Client: The target, the DUF7674 domain-containing protein from Zooshikella ganghwensis, poses a mixed chemical problem. Its binding face is mostly helical, with acidic side chains set among aromatic rings and nonpolar patches, so a binder has to satisfy charge and grease side by side. Here are the sequences, with HC for the antibody's heavy chain and LC for its light chain, each numbered straight along the chain.
Target: MSQSEFVYKLLSVCGGISSRWAGHLEFWEGEEAGHYNDMAVIVSYVVDSRVNNATDEFEVIFAIVEDAVNSSIRDTSELAIIGFLEGILLVGSHKGLTSKDFNDWLGVASNKSILELEQYFEGNT
Starting antibody Fv: VH: QVQLVQSGAEVKKPGSSVKVSCKVSGGSKFFGFINWVRQAPGQGLEWMGRIQPSSGDTNYAQKFQGRVTITADESTSTAYMELSSLRSEDTAVYYCARGAFNGIFLIWGQGTMVTVSS VL: DIQMTQSPSSLSASVGDRVTITCQASQDIGNRTNWYQHKPGKAPNLLISDAANLMTGVPSRFSGSGSGTHFTFTISSLQPEDIATYYCQHFRSSSLATFGQGTKLEIK

Predicted structure:
């Protein structure tokens, strides 16, 4: 699964994202946003959905993320870890969330990655 | 907790090169982007470039294109910034910083003073 | 490259004052502006991400706002420990970053 396929697979299961995605494409019209900027839109959607307890899509979203974390394509697994997982930690923290607010949906590899990422935040406040 | 530990201060002559190291310590993997930012005396912060160590992909500020080379060695969890054809204007404190997905620099190295004088 | 222009370049204020610093982008950058505090002899410290999001552990007297091309950073009640140089920072994508020229804040 390529980075582009990963992003579009997530978009296909984010039923409420279309207006955010349209705005994102309009902002970047004539330029490539890059997969990390694409992922930032998905992260914002997921975090807001969690805040509103609108988690019906999360089982499928986080299963796609788990597959990407386990991907042999290194660019894809890193986008899943640094783009999505780190993204929900950082953006979630602005909304009073922690990794525990996603525990019901995080797979084994995703949880391991979050623990390693959290080492980057401890003692840096 | 993760720290970025930089190499020590250097004194260089004009026309030479300098290579500053930035070691990631206290983490099990080298995640993310390593950015290089400098501050000359009396000046503001200036972004020089970055590397994604996992892929080796680099991007440089236009001002430094052709003089800066940023590299990384994942086996030692160390990034390097080499600046060539040094001038007195390159006297500065050089920082490495770990970039998050949205370009925030949350973790910074302690800084490395590079002095270019004849 | 996107230019980030800060105003003012330096500022003197009394303890308890409301302090406002602005940052102007050369083109529409959405909310992609971060604010750093930089004290002599220390690494820069991230205070605010994405225009308005206060980082964990940052005192509530700090705030940010704005979108598009105009961004504002505010200290609601200046404290002695807030003496620093403040920078706005934009990154266009994962590939480029730009700092404003900085605002040096001093206590009267």
């Amino acid at each position: 699964m390529s980075q582009s396929e990963f992003v579009y697979k997530l978009l296909s299961v984010c039923g409420g994202i279309s207006s955010r995605w349209a705005g994102h494409l309009e902002f970047w019209e004539g330029e490539e946003a890059g997969h990390y900027n694409d992922m930032a839109v998905i992260v914002s959607y997921v975090v807001d959905s969690r805040v509103n307890n609108a988690t019906d899509e999360f089982e499928v979203i986080f299963a796609i993320v788990e597959d990407a974390v386990n991907s042999s394509i290194r660019d894809t697994s890193e986008l899943a870890i640094i783009g999505f997982l780190e993204g929900i930690l950082l953006v979630g923290s602005h909304k009073g969330l922690t990794s525990k607010d996603f525990n019901d949906w995080l797979g084994v590899a995703s949880n391991k990655s979050i623990l390693e990422l959290e080492q980057y935040f401890e003692g840096n406040t | 907790q993760v720290q970025l530990v930089q190499s020590g201060a250097e004194v260089k002559k004009p026309g030479s090169s300098v290579k500053v190291s930035c070691k990631v310590s206290g983490g099990s993997k080298f995640f993310g982007f390593i950015n290089w930012v400098r501050q000359a005396p009396g000046q503001g912060l200036e972004w020089m470039g970055r590397i994604q160590p996992s892929s080796g992909d680099t991007n440089y500020a236009q001002k430094f294109q052709g003089r800066v080379t940023i590299t990384a060695d994942e086996s030692t969890s160390t990034a390097y910034m080499e600046l060539s054809s040094l001038r007195s204007e390159d006297t500065a404190v050089y920082y490495c910083a770990r970039g998050a997905f949205n370009g925030i620099f949350l973790i910074w190295g302690q800084g490395t003073m590079v002095t270019v004088s004849s | 490259d996107i230019q980030m222009t800060q105003s003012p370049s330096s500022l003197s204020a009394s303890v308890g004052d409301r302090v406002t610093i602005t940052c102007q982008a050369s083109q529409d950058i959405g909310n992609r502006t971060n604010w750093y505090q930089h004290k002599p002899g220390k690494a820069p410290n991230l205070l605010i991400s994405d225009a308005a999001n206060l980082m964990t552990g940052v005192p509530s007297r700090f705030s940010g706002s704005g979108s598009g091309t105009h961004f504002t950073f505010t200290i609601s009640s200046l404290q002695p420990e807030d003496i620093a140089t403040y920078y706005c920072q934009h990154f266009r994508s994962s590939s480029l970053a730009t700092f404003g020229q900085g605002t040096k804040l001093e206590i009267k």

Consultant: The starting design meets that face mainly through HC. In CDR-H3, F101 lies against the target's A40, V43, G87, L90 and V91, and R98 forms a salt bridge with the target's E86. In CDR-H1, F31 and F33 cover target residues I81, Y120 and Y36. LC adds R92, paired with the target's E31. All structures and outcomes here are computed; no binding has been measured. Each round tries its replacements on the current lead, which for now is the starting design.

Client: The first round makes two replacements in HC, S54Q in CDR-H2 and F101R in CDR-H3. Can the pair be regarded as beneficial for engagement of the target?

Consultant: No, it is predicted to be strongly detrimental, and the starting design remains the current lead. S54 touches the target's R74 and hydrogen-bonds to its E78, while F101 fills the nonpolar patch around A40 and L90. Neither new side chain can be placed with confidence. A charged arginine probably suits that patch poorly, but the round cannot separate its effect from that of S54Q.

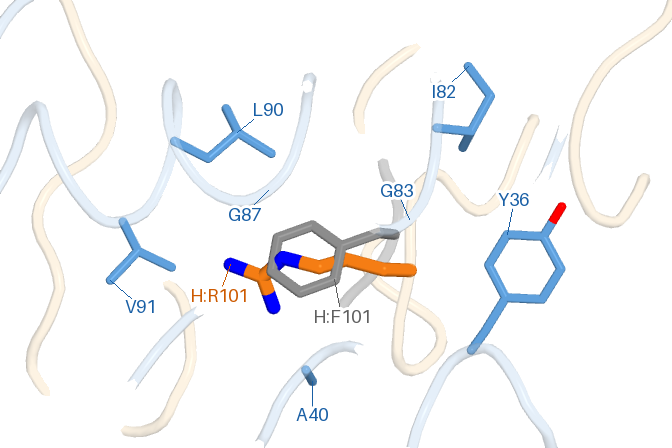
HC F101R beside the target's Y36, A40, I82, G83, G87, L90 and V91, with the old side chain in gray, the new one in orange and the target's residues in blue. The close-ups each come from a single predicted structure, whose polar contacts are dashed; the text goes by what most predictions agree on, which may be fewer bonds.

Client: Next come F33I in CDR-H1 and F101N in CDR-H3, both in HC. Does this pair give the binder better affinity for the target than the current lead has?

Consultant: No, much poorer affinity is predicted, so the lead is unchanged. F33 rests on the target's Y36, and F101 occupies the same nonpolar patch as before. Both replacements lose a dependable position in the model. Asparagine is small and polar where the phenylalanine was large and greasy, which may be part of the trouble, though F33I could share the blame.

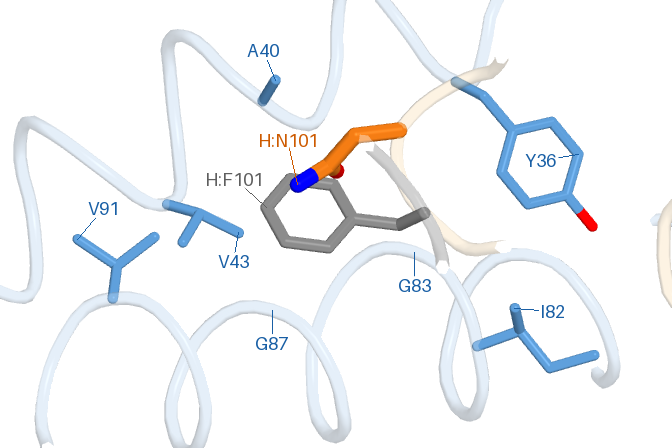
HC F101N beside the target's Y36, A40, V43, I82, G83, G87 and V91.

Client: Now a single replacement near the end of CDR-H3, HC L106G. How does it change binding to the target?

Consultant: It is predicted to erode binding badly, and the starting design still leads. L106 covers the target's F121. G106 has only a faint contact with N124. The likely reason is simple: glycine has no side chain with which to cover an aromatic ring.

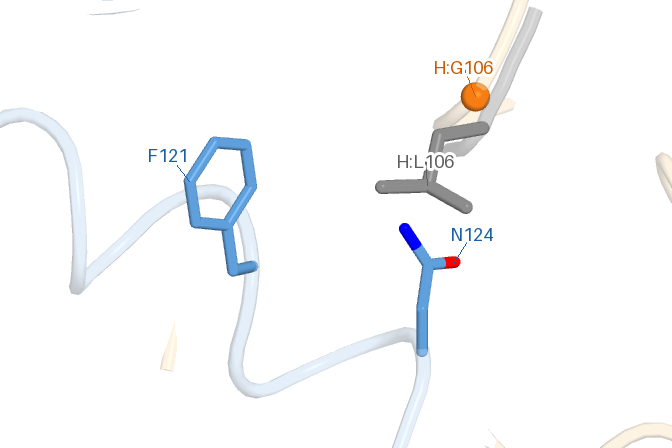
HC L106G beside the target's F121 and N124.

Client: HC G26H sits at the start of CDR-H1. Is it beneficial for engagement?

Consultant: No, the prediction is detrimental, though less severely than in the earlier rounds, and the lead stays put. G26 has only a slight contact with the target's Q119, and H26 has no lasting contact at all. Nearby, the model even gains interactions: V2 hydrogen-bonds backbone to backbone with Y120, K29 forms a salt bridge with E116, and F30 rests on E116. The contacts therefore don't explain the loss.

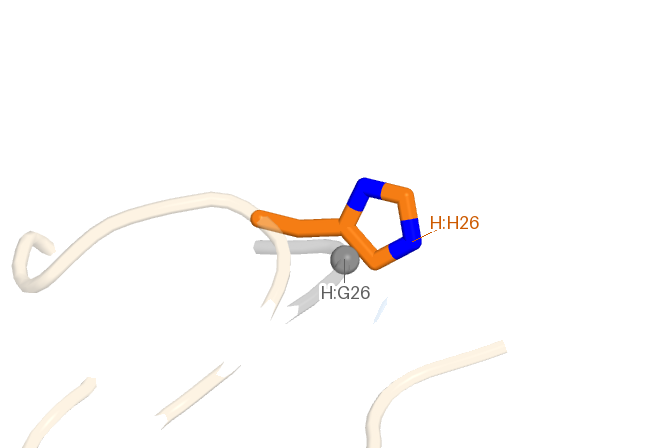
HC G26H, with the old binder laid onto the new pose and no target residue close enough to be drawn.

Client: The next round returns to CDR-H3 with HC F101Q alone. Does it give better affinity than the current lead?

Consultant: No, far poorer affinity is expected, and the lead is kept. Q101 still touches the target's A40, and its side chain gains a hydrogen bond to the backbone of G83. It gives up V43, G87, L90 and V91. Because this replacement is made alone, the loss belongs to position 101. One polar bond apparently doesn't repay the lost nonpolar cover.

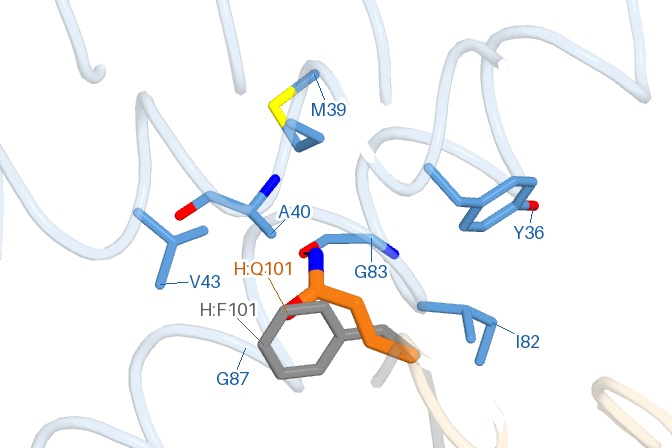
HC F101Q beside the target's Y36, M39, A40, V43, I82, G83 and G87.

Client: HC R98K, also in CDR-H3, keeps a positive charge. What does it do to binding, briefly?

Consultant: It is predicted to erode binding severely, so the starting design still leads. R98 pairs with the target's E86 and also lies against Y120. K98 has no reliable placement in the model. Since the charge is conserved, charge alone seems insufficient here; arginine's larger head group may be what serves both neighbors.

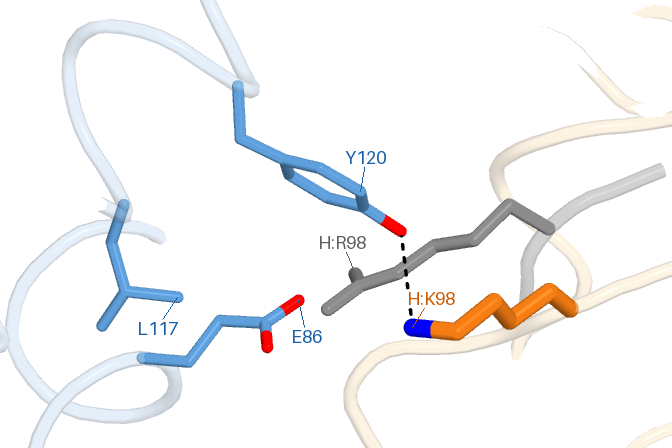
HC R98K beside the target's E86, L117 and Y120.

Client: One replacement in each chain now: HC G27L in CDR-H1 and LC M55L in CDR-L2. Can they be regarded as beneficial?

Consultant: No, together they are predicted to be strongly detrimental, and the lead doesn't change. G27 has no lasting contact and L27 only grazes Y120. M55 goes from a marginal touch on the target's H94 to L55 resting firmly against it. Elsewhere, HC R98 gains a hydrogen bond to Y120, while HC Q52 loses its hydrogen bond to Y36. That single listed loss hardly accounts for so large a drop, and the round can't say which replacement is responsible.

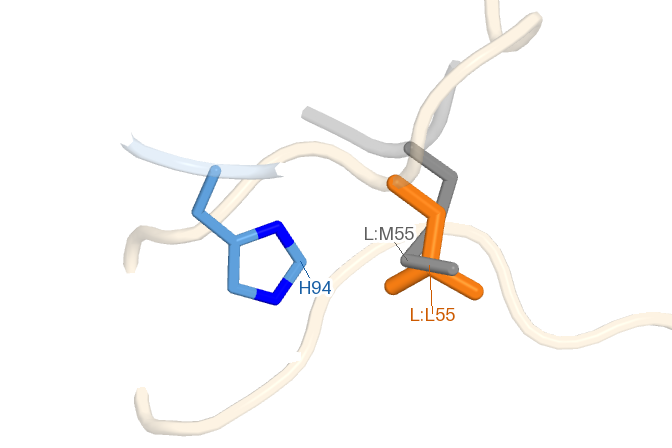
LC M55L beside the target's H94.

Client: Another pair follows, HC F101M in CDR-H3 and LC S49K in the framework. Is the predicted affinity better than the current lead's?

Consultant: No, it is much poorer, and the starting design is retained. F101 has its broad nonpolar contacts, and S49 hydrogen-bonds to the target's H94. Neither M101 nor K49 settles into a trustworthy position. Methionine is nonpolar but not aromatic, so the patch may want a ring as well as grease. With S49K present, that remains a suspicion.

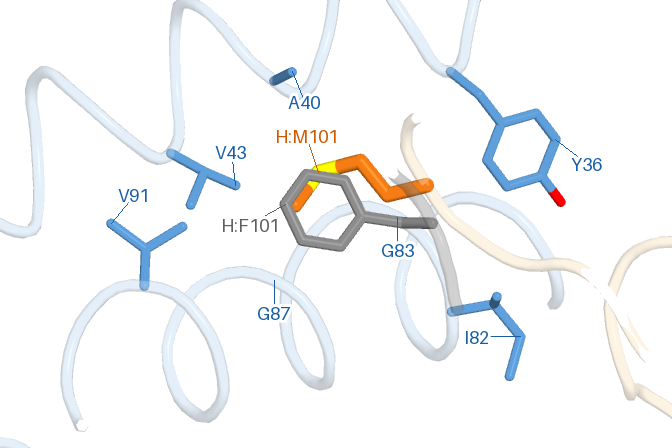
HC F101M beside the target's Y36, A40, V43, I82, G83, G87 and V91.

Client: HC G103F in CDR-H3 is paired with LC S94E in CDR-L3. What happens to binding?

Consultant: The pair is predicted to boost it, and the design carrying both becomes the current lead. S94 has only light contact with Y36 and N37. E94 rests on G34 and Y36, and its side chain hydrogen-bonds to the backbone of H35, Y36 and N37. HC position 103 has no lasting contact before or after. In HC CDR-H1, S28 gains a hydrogen bond to Y120 and lies against it, and F30 reaches S113. The new contacts point toward E94, but no round isolates it from G103F.

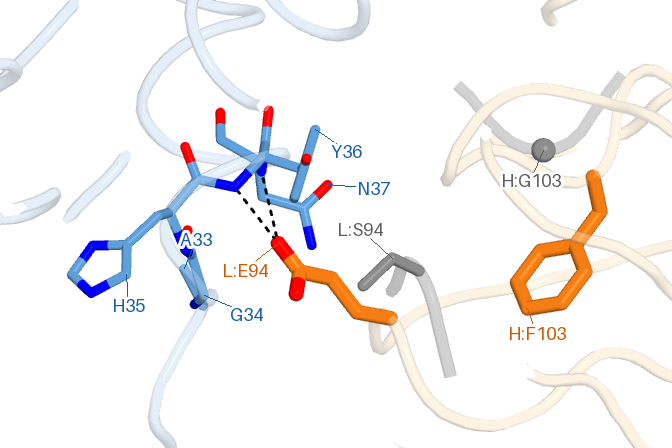
LC S94E and HC G103F, with the target's A33, G34, H35, Y36 and N37.

Client: On that lead, LC R32Q changes CDR-L1. Is it beneficial for engagement?

Consultant: No, it is predicted to be inconsequential, so the lead keeps R32. In this lead, R32 lies against the target's F27 and W28. Q32 makes only weak contact with those two and N37. The arginine's contacts here seem to contribute little overall.

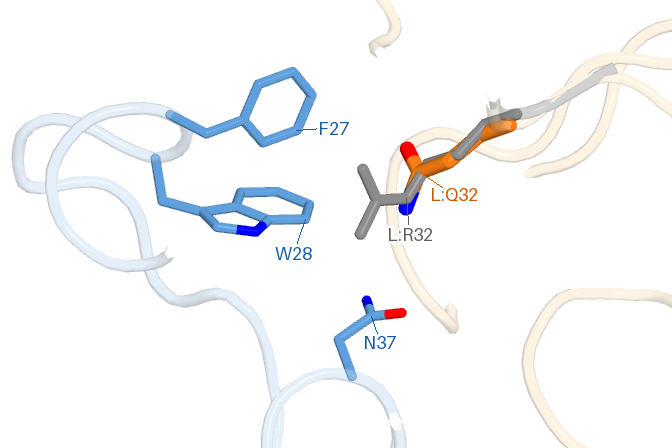
LC R32Q beside the target's F27, W28 and N37.

Client: HC S55R, in CDR-H2, puts a positive charge near the target's D75. Does affinity improve over the current lead?

Consultant: No, about equal affinity is predicted, and the lead is unchanged. S55 scarcely meets D75, whereas R55 rests on it and forms a salt bridge. At the same time, HC F30 loses its contacts with S113 and E116. The gain and the loss may roughly cancel.

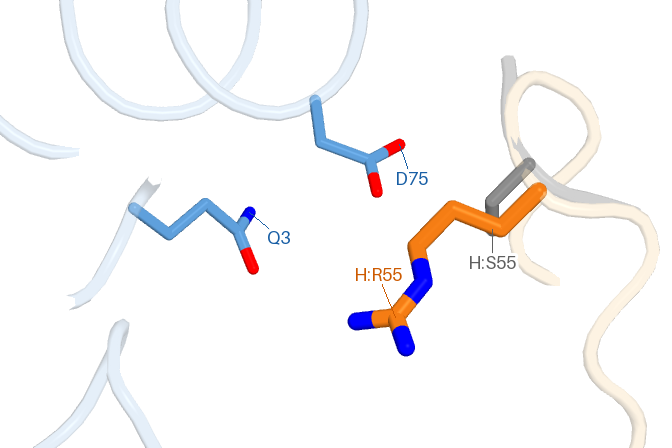
HC S55R beside the target's Q3 and D75.

Client: HC K29R, in CDR-H1, swaps one positive side chain for another. How does it change binding, in brief?

Consultant: It is predicted to boost binding, and K29R joins G103F and S94E in the new current lead. K29 makes only slight contact with the target's E116. R29 lies against E116 and forms a salt bridge with it, while its backbone hydrogen-bonds to Y120. Around it, Q1 meets E122, V2 bonds backbone to backbone with Q119, and F31 covers I81. S28 gives up its contacts with Y120, and F30 leaves I81. The larger arginine head group probably engages the acidic E116 more fully.

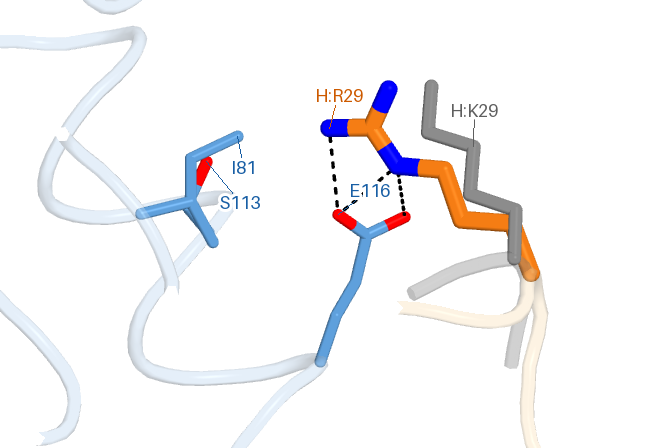
HC K29R beside the target's I81, S113 and E116.

Client: HC F101E tests CDR-H3 again. Can it be regarded as beneficial?

Consultant: No, it is predicted to be highly detrimental, and the lead stands. In this lead, F101 rests on A40. E101 has no position the model can support. A negative charge probably fits poorly against this largely nonpolar patch.

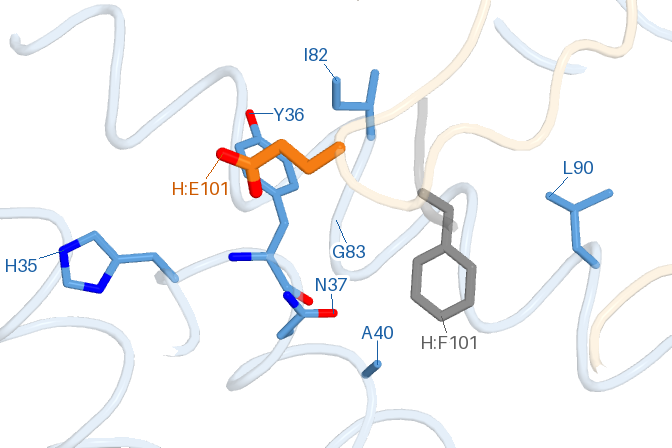
HC F101E, the variant laid onto the earlier design's pose, with the target's H35, Y36, N37, A40, I82, G83 and L90.

Client: Two neighbors in CDR-H1 are replaced together, HC G32K and HC F33L. Is the affinity better than the current lead's?

Consultant: No, far poorer affinity is predicted, and the lead is kept. The backbone of G32 hydrogen-bonds to the target's E78, and F33 covers Y36 and I82. Neither K32 nor L33 is placed with confidence. Leucine stays nonpolar but loses the aromatic ring, which may matter against Y36; the round cannot separate that from G32K.

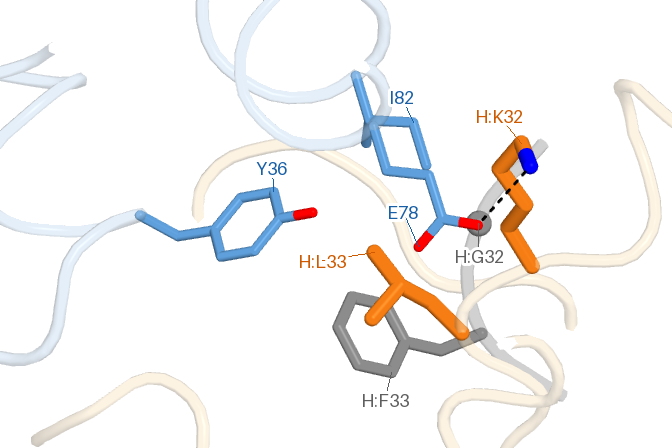
HC G32K and HC F33L beside the target's Y36, E78 and I82.

Client: Which design stands as the overall best?

Consultant: The one carrying HC K29R, HC G103F and LC S94E. It is predicted to bind far better than the starting design.
Best design: VH: QVQLVQSGAEVKKPGSSVKVSCKVSGGSRFFGFINWVRQAPGQGLEWMGRIQPSSGDTNYAQKFQGRVTITADESTSTAYMELSSLRSEDTAVYYCARGAFNFIFLIWGQGTMVTVSS VL: DIQMTQSPSSLSASVGDRVTITCQASQDIGNRTNWYQHKPGKAPNLLISDAANLMTGVPSRFSGSGSGTHFTFTISSLQPEDIATYYCQHFRSESLATFGQGTKLEIK

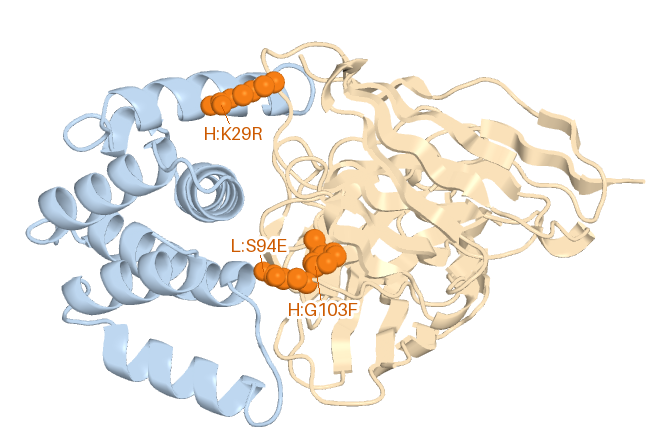
The whole complex, with the target in pale blue, the binder in pale orange and the side chains that differ from the start as orange spheres.

Client: What, then, does this target want from a binder?

Consultant: The predictions favor an HC-led interface with a large aromatic side chain at HC 101, against the patch around A40. Arginine, asparagine, glutamine, methionine and glutamate all fare far worse there, with glutamine and glutamate tested alone. They favor a nonpolar side chain at HC 106 to cover F121, since glycine fails alone, and arginine at HC 98 for E86 and Y120, where lysine is no substitute.

At HC 29, arginine is favored over lysine opposite E116. At LC 94, glutamate looks promising for the backbone around Y36, though it arrived with G103F. Phenylalanine at HC 33 looks worth keeping against Y36 and I82, but both of its replacements came with others, so that lesson is tentative.

HC 55 and LC 32 appear tolerant: a new salt bridge to D75 brings no predicted gain, and losing the LC arginine costs nothing clear. Best avoided are polar or charged side chains at HC 101 and histidine at HC 26, even though the contacts leave the latter unexplained.